Editing a nanobody against a Streptomyces transcriptional regulator

The target was a transcriptional regulator from Streptomyces, possibly a single domain of it: MAALDDPADPRAVLGAVLNEFLPLDEQRRSALRVFVAYYVRSLTDPALAEVFLHASQPLEQLVAGLIRQAGAAPGVDPGREADLLVSGVTGLGMDVLHGRRTLADVRTTLDHHLDRILPAR

The starting binder was this nanobody: QVQLVESGGGLVQAGGSLRLSCAASGILLAVMTPAWYRQDPGKQRALVARIDLLDNTNYDDSVKGRFTISRDNAKNTVHLQMNSLKPEDTAVYYCNAARYFFIVQYWGQGTQVTVSS

In silico complex, binder last:
Amino acid sequence: MAALDDPADPRAVLGAVLNEFLPLDEQRRSALRVFVAYYVRSLTDPALAEVFLHASQPLEQLVAGLIRQAGAAPGVDPGREADLLVSGVTGLGMDVLHGRRTLADVRTTLDHHLDRILPAR
Amino acid sequence: QVQLVESGGGLVQAGGSLRLSCAASGILLAVMTPAWYRQDPGKQRALVARIDLLDNTNYDDSVKGRFTISRDNAKNTVHLQMNSLKPEDTAVYYCNAARYFFIVQYWGQGTQVTVSS
């Protein structure tokens, strides 16, 4: 993955952020596998749970901020959308790892949702 | 492939300044927690400075007020401005980035900083 195509465009940045959680190449595929293994272990390991509890909020805040900057549609709550997107992209990434969904379908789903919450400006 | 490439090290007189840079490829630093570590001769790597996703910074007590970590998400780089350098700052400095909240970590090859008295 290279530098951003348009770092001033919050929609482009948001797309790049979400793409970090998809197995777009072997490096990201391997990293996502490691992450998922540790996430599952954290459900029964309190020390590891503390790491996840304290680390996840900055990402959700970043995503919510990007949604605000991109111009959320009326009635869209950027904080709630960020919560859903961060958890959802992880789940979609796992579906691709399993072979349950294709990467193309997952990207279409994410684009569809982003188009709903961030109308074209 | 993920690569972190440090630059800006070298020899400097005590009281001087250096600016370390780390260029990242294969990862997006905007969603990472970049950090600088250093390894004193004969010791293990120790955290020098870290910057989180919201740009909150954390510094080792020995460098606080003298060193500043920053990042440029547009250029995908992280920097360490080192002022008022002391001979005890002599070490190999390593760029570090962590994906997924420190679960998956990447390291640069290191750059030598030598502060002469």

The site was largely helical. The binder's CDR1 loop lay by target Val17 and Glu20, CDR2 by target Pro58 to Gln61, and CDR3 across target Phe21, Phe35, Tyr38 and Phe52. Numbering runs sequentially along each chain, not by an antibody scheme. Every structure and binding outcome here was computed, not measured. Each round edited the best design so far, called the template.

Round 1. For Val31Asn/Arg99Tyr/Phe101Thr, the predicted binding verdict was unfavorable. In the template, binder Val31 touched target Val17 and Glu20, Arg99 formed a salt bridge with that glutamate, and Phe101 met target Leu59. The variant could not be placed reliably. Losing a charge pair and two hydrophobic side chains was plausibly costly, but the edits could not be separated.

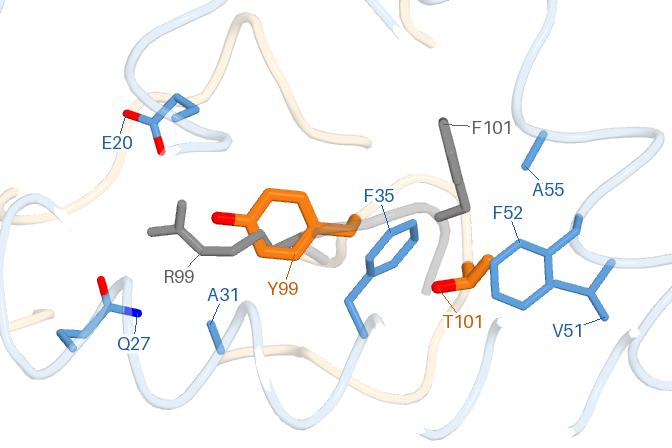
Phe101Thr and Arg99Tyr, laid onto the earlier pose near target Glu20, Gln27 and Phe52, with old side chains gray, new ones orange and target residues blue. These views use one predicted model apiece and draw its polar contacts as dashes; only those that persist from model to model count as bonds in the text.

Round 2. One would have expected Tyr106His to bind about as tightly as the template. The shorter histidine lost the tyrosine's hydrogen bond to target Gln27, and binder Tyr100 lost one to the backbone of target Glu20. Neither bond seemed essential, but the template stayed.

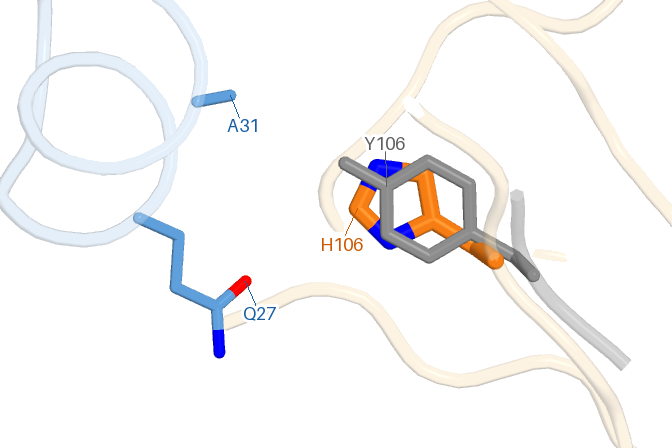
Tyr106His beside target Gln27 and Ala31.

Round 3. Carrying Ala30Glu/Leu54Gln/Tyr106Arg, the binder formed a weaker predicted interaction. Binder Ala30 had grazed target Leu62, Leu54 had rested against target Pro58 and Gln61, and Tyr106 had bonded to target Gln27. No dependable pose emerged, perhaps because polar side chains now faced largely nonpolar surface.

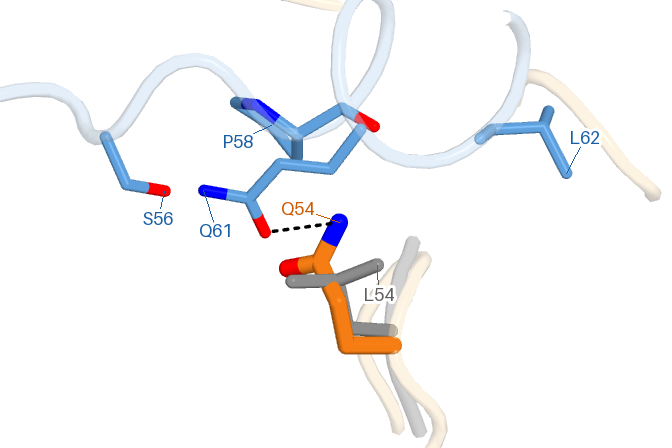
Leu54Gln near target Pro58, Gln61 and Leu62.

Round 4. For Ile103Phe, the computed verdict was favorable. This CDR3 residue kept target Tyr38 and Phe52, gave up Phe35, and reached Leu48 and Val51, so the larger ring seemed to suit this hydrophobic patch. Elsewhere, binder Val31 gained target Phe21 and Leu62, and binder Arg99 replaced Tyr100 in bonding to the backbone of target Glu20. This became the template.

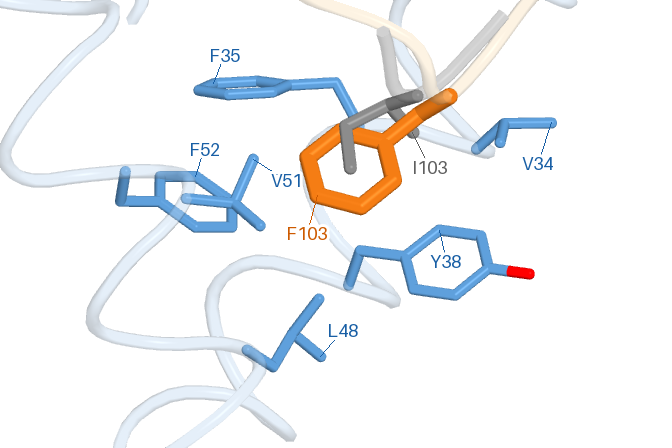
Ile103Phe among target Phe35, Tyr38, Leu48, Val51 and Phe52.

Round 5. Phe101Arg was expected to bind more tightly than the template, and was kept. The arginine retained the ring's contacts with target Phe52 and Ala55 and added Val51, presumably laying its aliphatic stem on them while its charge stayed solvated. Binder Arg99 also no longer sat close to target Arg28, which may have eased repulsion.

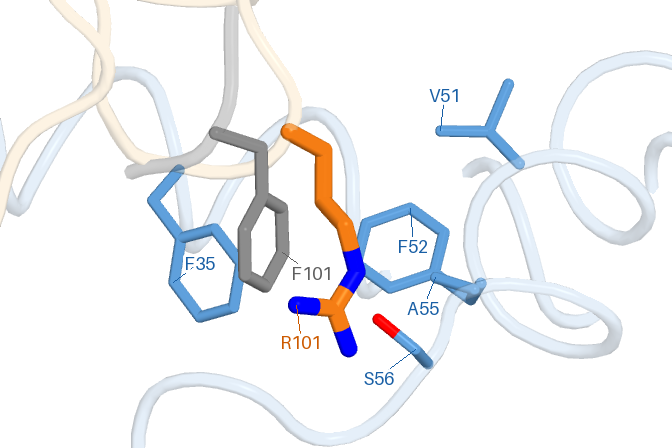
Phe101Arg beside target Val51, Phe52 and Ala55.

Round 6. With Ala30Ile/Val31Pro/Phe102Gly, the modelled interaction was stronger than the template's. Binder Ile30 nestled against target Val17 and Leu62, where alanine had hardly reached. Pro31 kept valine's contacts with target Val17, Glu20 and Phe21, while binder position 102 had no lasting contact before or after. Better filling and a stiffer CDR1 may both have helped, although no edit was isolated. All three were carried forward.

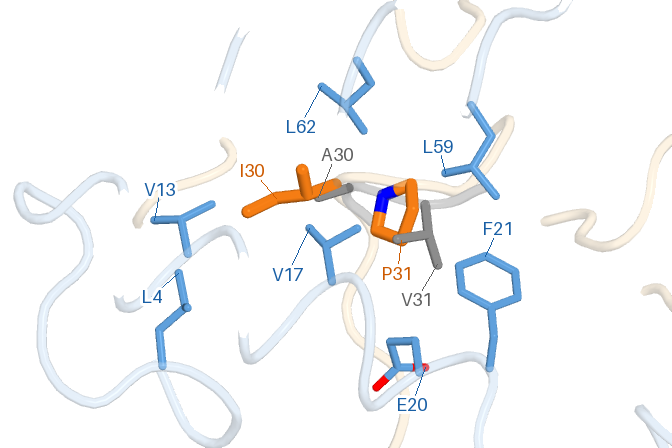
Val31Pro and Ala30Ile near target Val17, Glu20, Phe21 and Leu62.

Round 7. For Thr33Glu/Asp55Gly/Phe103Ile, the predicted verdict was neutral. Binder Ile103 traded target Leu48 for Phe35, Glu33 only brushed target Pro58, and binder position 55 stayed clear of the interface. One hydrophobic contact seemed to replace another, though the edits could have offset each other. The template stood.

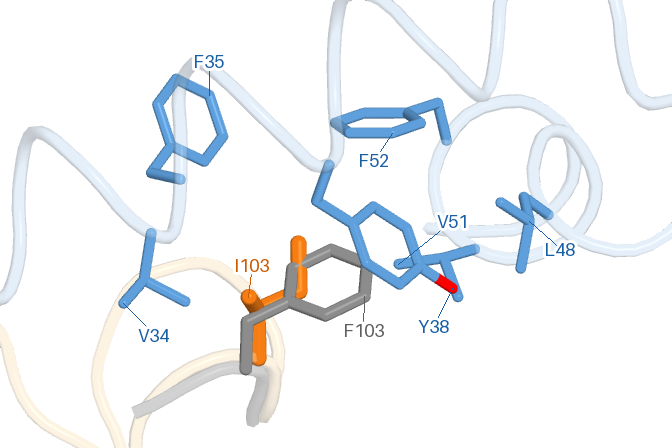
Phe103Ile among target Phe35, Tyr38, Leu48 and Phe52.

Round 8. One would have expected Ile30Tyr to bind far more weakly. The tyrosine left target Val17 and Leu62 for Val13 and Ala16. Binder Leu28 also lost target Val17, and Gly26 lost its backbone hydrogen bond to target Arg28. The ring was probably too bulky for isoleucine's niche and disturbed the neighboring loop.

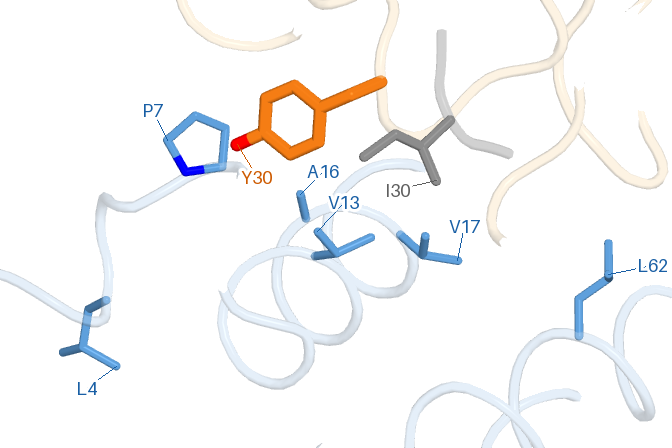
Ile30Tyr near target Val13, Ala16, Val17 and Leu62.

Round 9. Carrying Gly26Phe/Ile30Trp/Pro31Val, the binder made a much weaker predicted interaction. Binder Trp30 reached additional target residues, Val13 and Leu66, and Val31 kept proline's partners. But Phe26 lost the bond to target Arg28, the pose shifted, and binder Tyr100 left target Phe21. Added bulk may have pried the binder out of place.

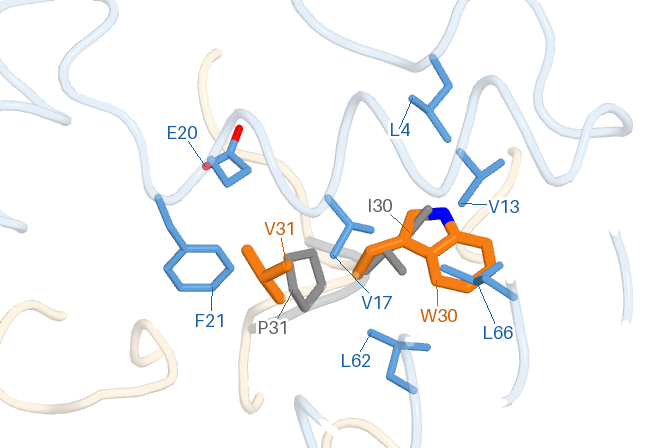
Ile30Trp and Pro31Val near target Val13, Val17, Phe21, Leu62 and Leu66.

Round 10. For Gly26Gln, the computed verdict was unfavorable. The backbone hydrogen bond from this CDR1 position to target Arg28 survived, so the contacts did not explain the decline.

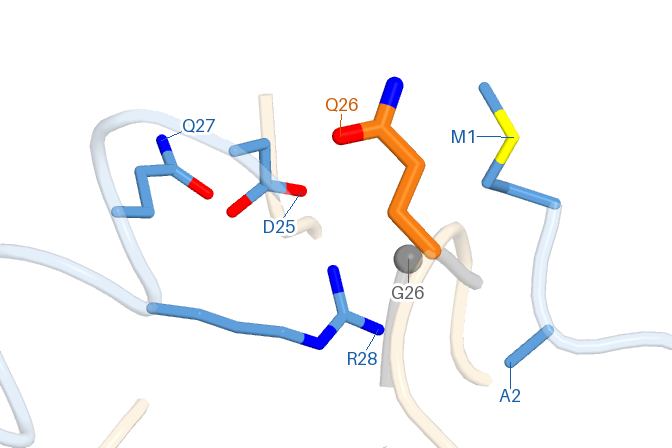
Gly26Gln near target Met1, Gln27 and Arg28.

Round 11. Ile30Met/Tyr100His/Phe103Tyr was expected to bind more weakly than the template. Binder Met30 kept isoleucine's partners and added target Val13. His100, however, lost target Leu32, and Tyr103 gave up target Leu48 and Val51 while gaining Phe35. More polar rings may have suited these hydrophobic surfaces poorly, but no edit could be singled out.

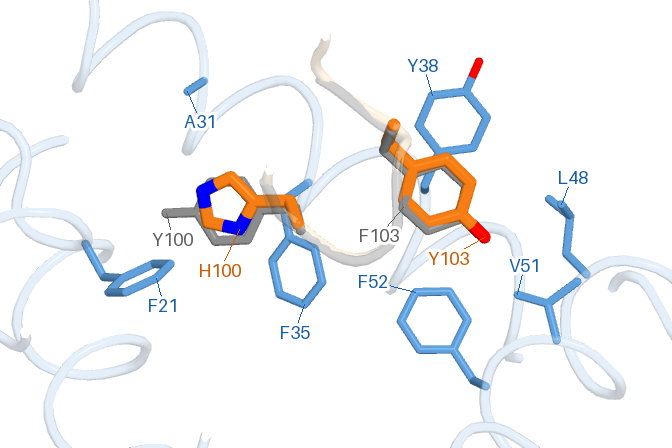
Phe103Tyr and Tyr100His near target Phe21, Phe35, Tyr38 and Phe52.

Round 12. With Leu54Phe, the modelled interaction was far weaker. This CDR2 residue kept target Gln61 and Leu62 but lost Pro58. Over in CDR3, binder Tyr100 lost target Ala31, Leu32 and Phe35. The rigid ring seemingly fitted less well than leucine, with effects across the interface.

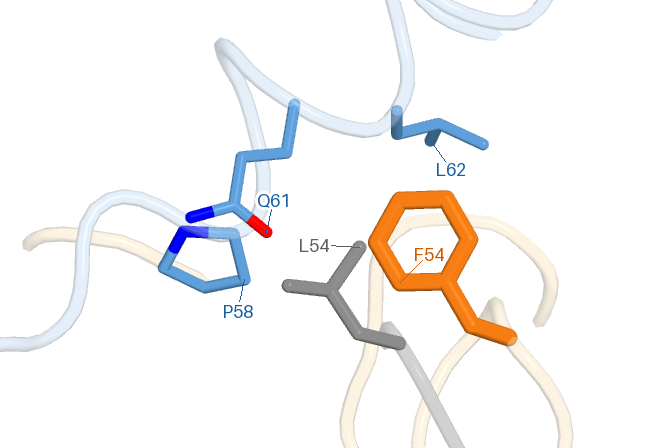
Leu54Phe beside target Pro58, Gln61 and Leu62.

Round 13. For Asn58Asp, the predicted verdict was neutral. Neither side chain at this CDR2 position made lasting contact with the target, so the new charge presumably had little to act on. The edit was not kept.

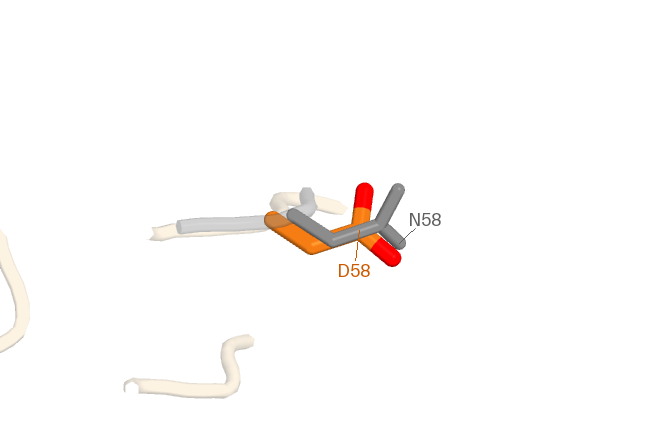
Asn58Asp, with no target residue close enough to be drawn.

Round 14. One would have expected Tyr100Phe to bind more weakly. Both rings lay against target Phe21, Ala31, Leu32 and Phe35. Only the hydroxyl was removed, which suggested that it mattered, although the template's contacts did not show how.

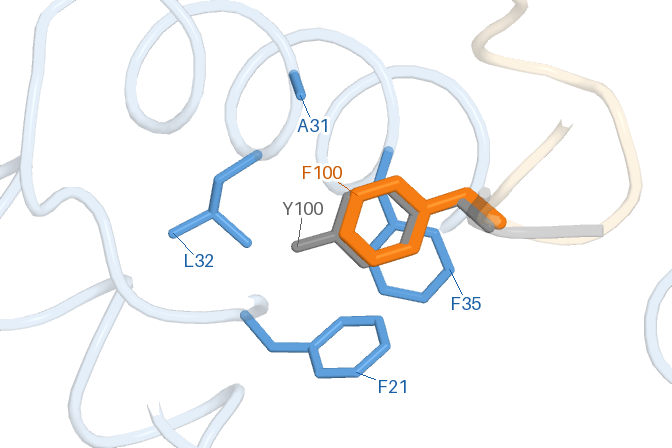
Tyr100Phe among target Phe21, Ala31, Leu32 and Phe35.

Round 15. Carrying Leu28Phe/Tyr100Phe/Tyr106Pro, the binder formed a far weaker predicted interaction, and no trustworthy pose was found. Binder Leu28 had fitted among target Leu4, Ala16, Val17 and Glu20, and Tyr106 had bonded to target Gln27. Beyond the cost already seen for Tyr100Phe, crowding at position 28 or backbone strain from proline may have contributed.

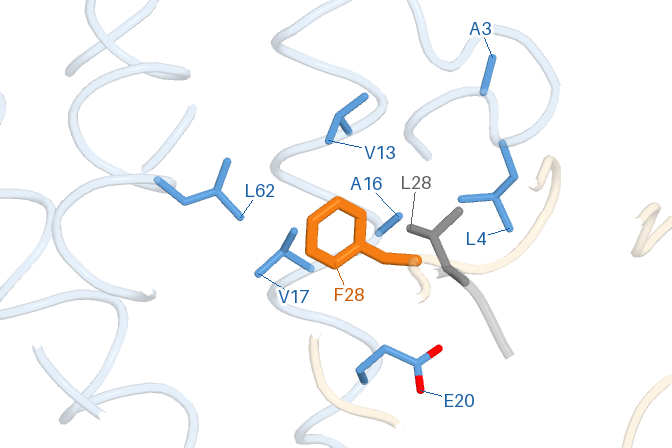
Leu28Phe near target Leu4, Ala16, Val17 and Glu20.

Round 16. For Tyr100Met, the computed verdict was strongly unfavorable. Methionine kept target Phe21 but abandoned Ala31, Leu32 and Phe35 for Leu59 and Leu62. The pose moved, and binder Val2 and Gly26 lost target Gln27 and Arg28, respectively. Since phenylalanine had preserved the local contacts, an aromatic ring appeared to anchor CDR3.

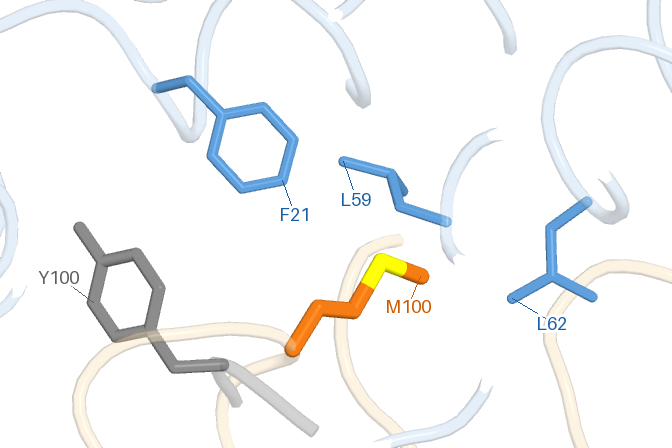
Tyr100Met near target Phe21, Leu59 and Leu62, with the old binder laid onto the new pose.

Round 17. Gly26Asp was expected to bind as tightly as the template, which stayed. The backbone bond to target Arg28 persisted, while binder Ile30 lost target Leu62. Glycine was evidently not required, but the contacts did not reveal why aspartate fared better than glutamine.

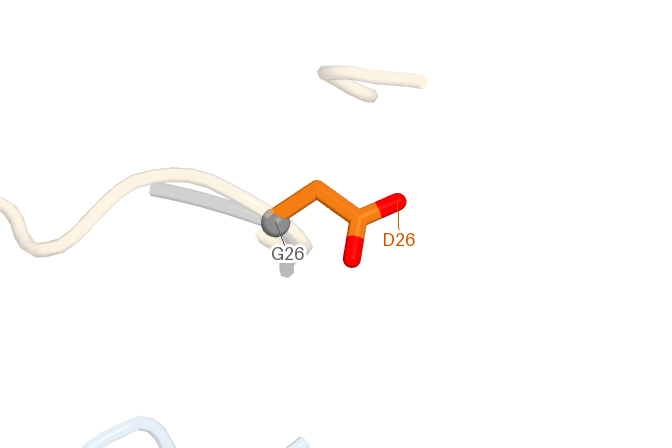
Gly26Asp, with no target residue near enough to be shown.

Round 18. With Thr33Glu/Pro34Leu/Phe103Ile, the modelled interaction was stronger, and this became the template. Binder Ile103 again exchanged target Leu48 for Phe35, and Arg101 gained a hydrogen bond to the backbone of target Ser56 while leaving Phe52. Neither CDR1 edit made steady target contact. The neutral round 7 had shared two of these edits, hinting that Leu34 helped indirectly through loop shape, although that round had also carried Asp55Gly.

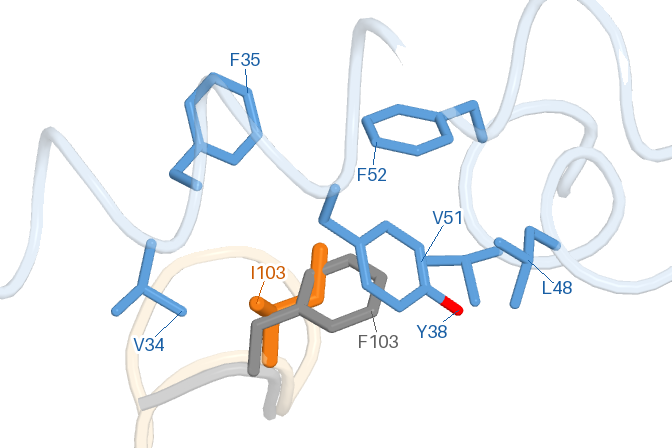
Phe103Ile beside target Phe35, Tyr38, Val51 and Phe52.

Round 19. For Ile103Tyr, the predicted verdict was unfavorable. The tyrosine kept target Tyr38 and Phe52 but lost Phe35 and Val51, and binder Arg101 lost its bond to target Ser56. Because phenylalanine had been accommodated earlier, the hydroxyl seemed a likelier problem than the ring.

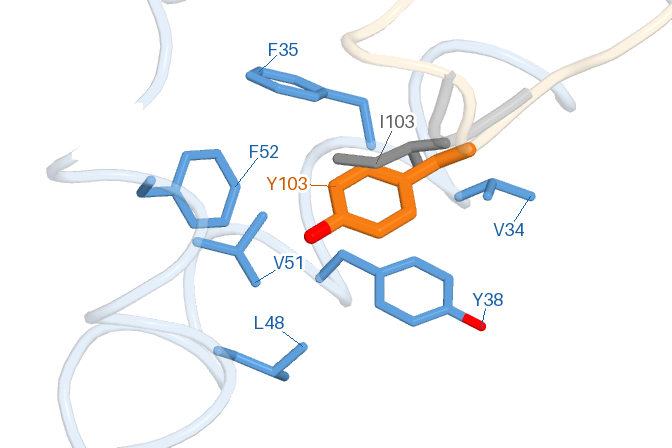
Ile103Tyr near target Phe35, Tyr38, Val51 and Phe52.

The best design came from round 18 and carried Ala30Ile/Val31Pro/Thr33Glu/Pro34Leu/Phe101Arg/Phe102Gly. It had a confidently modelled interface and was predicted to bind far better than the start.

Its sequence was: QVQLVESGGGLVQAGGSLRLSCAASGILLIPMELAWYRQDPGKQRALVARIDLLDNTNYDDSVKGRFTISRDNAKNTVHLQMNSLKPEDTAVYYCNAARYRGIVQYWGQGTQVTVSS

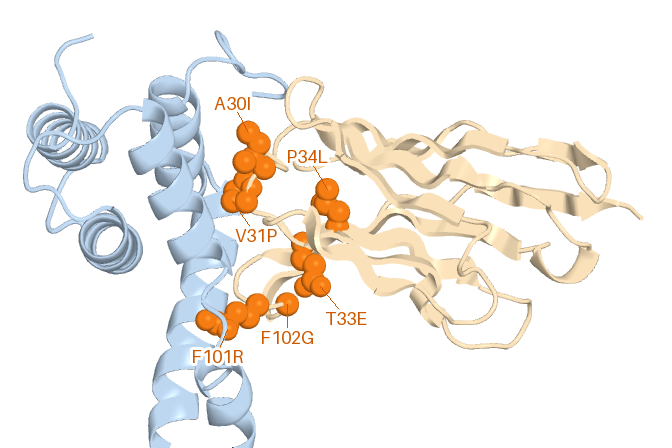
The final complex, with the target pale blue, the binder pale orange and side chains that differ from the start as orange spheres.

So what did this target want? In CDR3, the predictions favored Tyr100 against target Phe21, Ala31, Leu32 and Phe35, and a nonpolar isoleucine or phenylalanine at 103 against target Tyr38, Val51 and Phe52. They preferred arginine to phenylalanine at 101, while binder Arg99 paired with target Glu20 in both the first and final designs. In CDR1 and CDR2, they favored moderately sized aliphatic side chains: Leu28, Ile30 and Pro31 around target Val17, and Leu54 by target Pro58 and Leu62. They argued against aromatic bulk at binder positions 30 and 54, glutamine at 26, tyrosine at 103, and any of the replacements tried for Tyr100.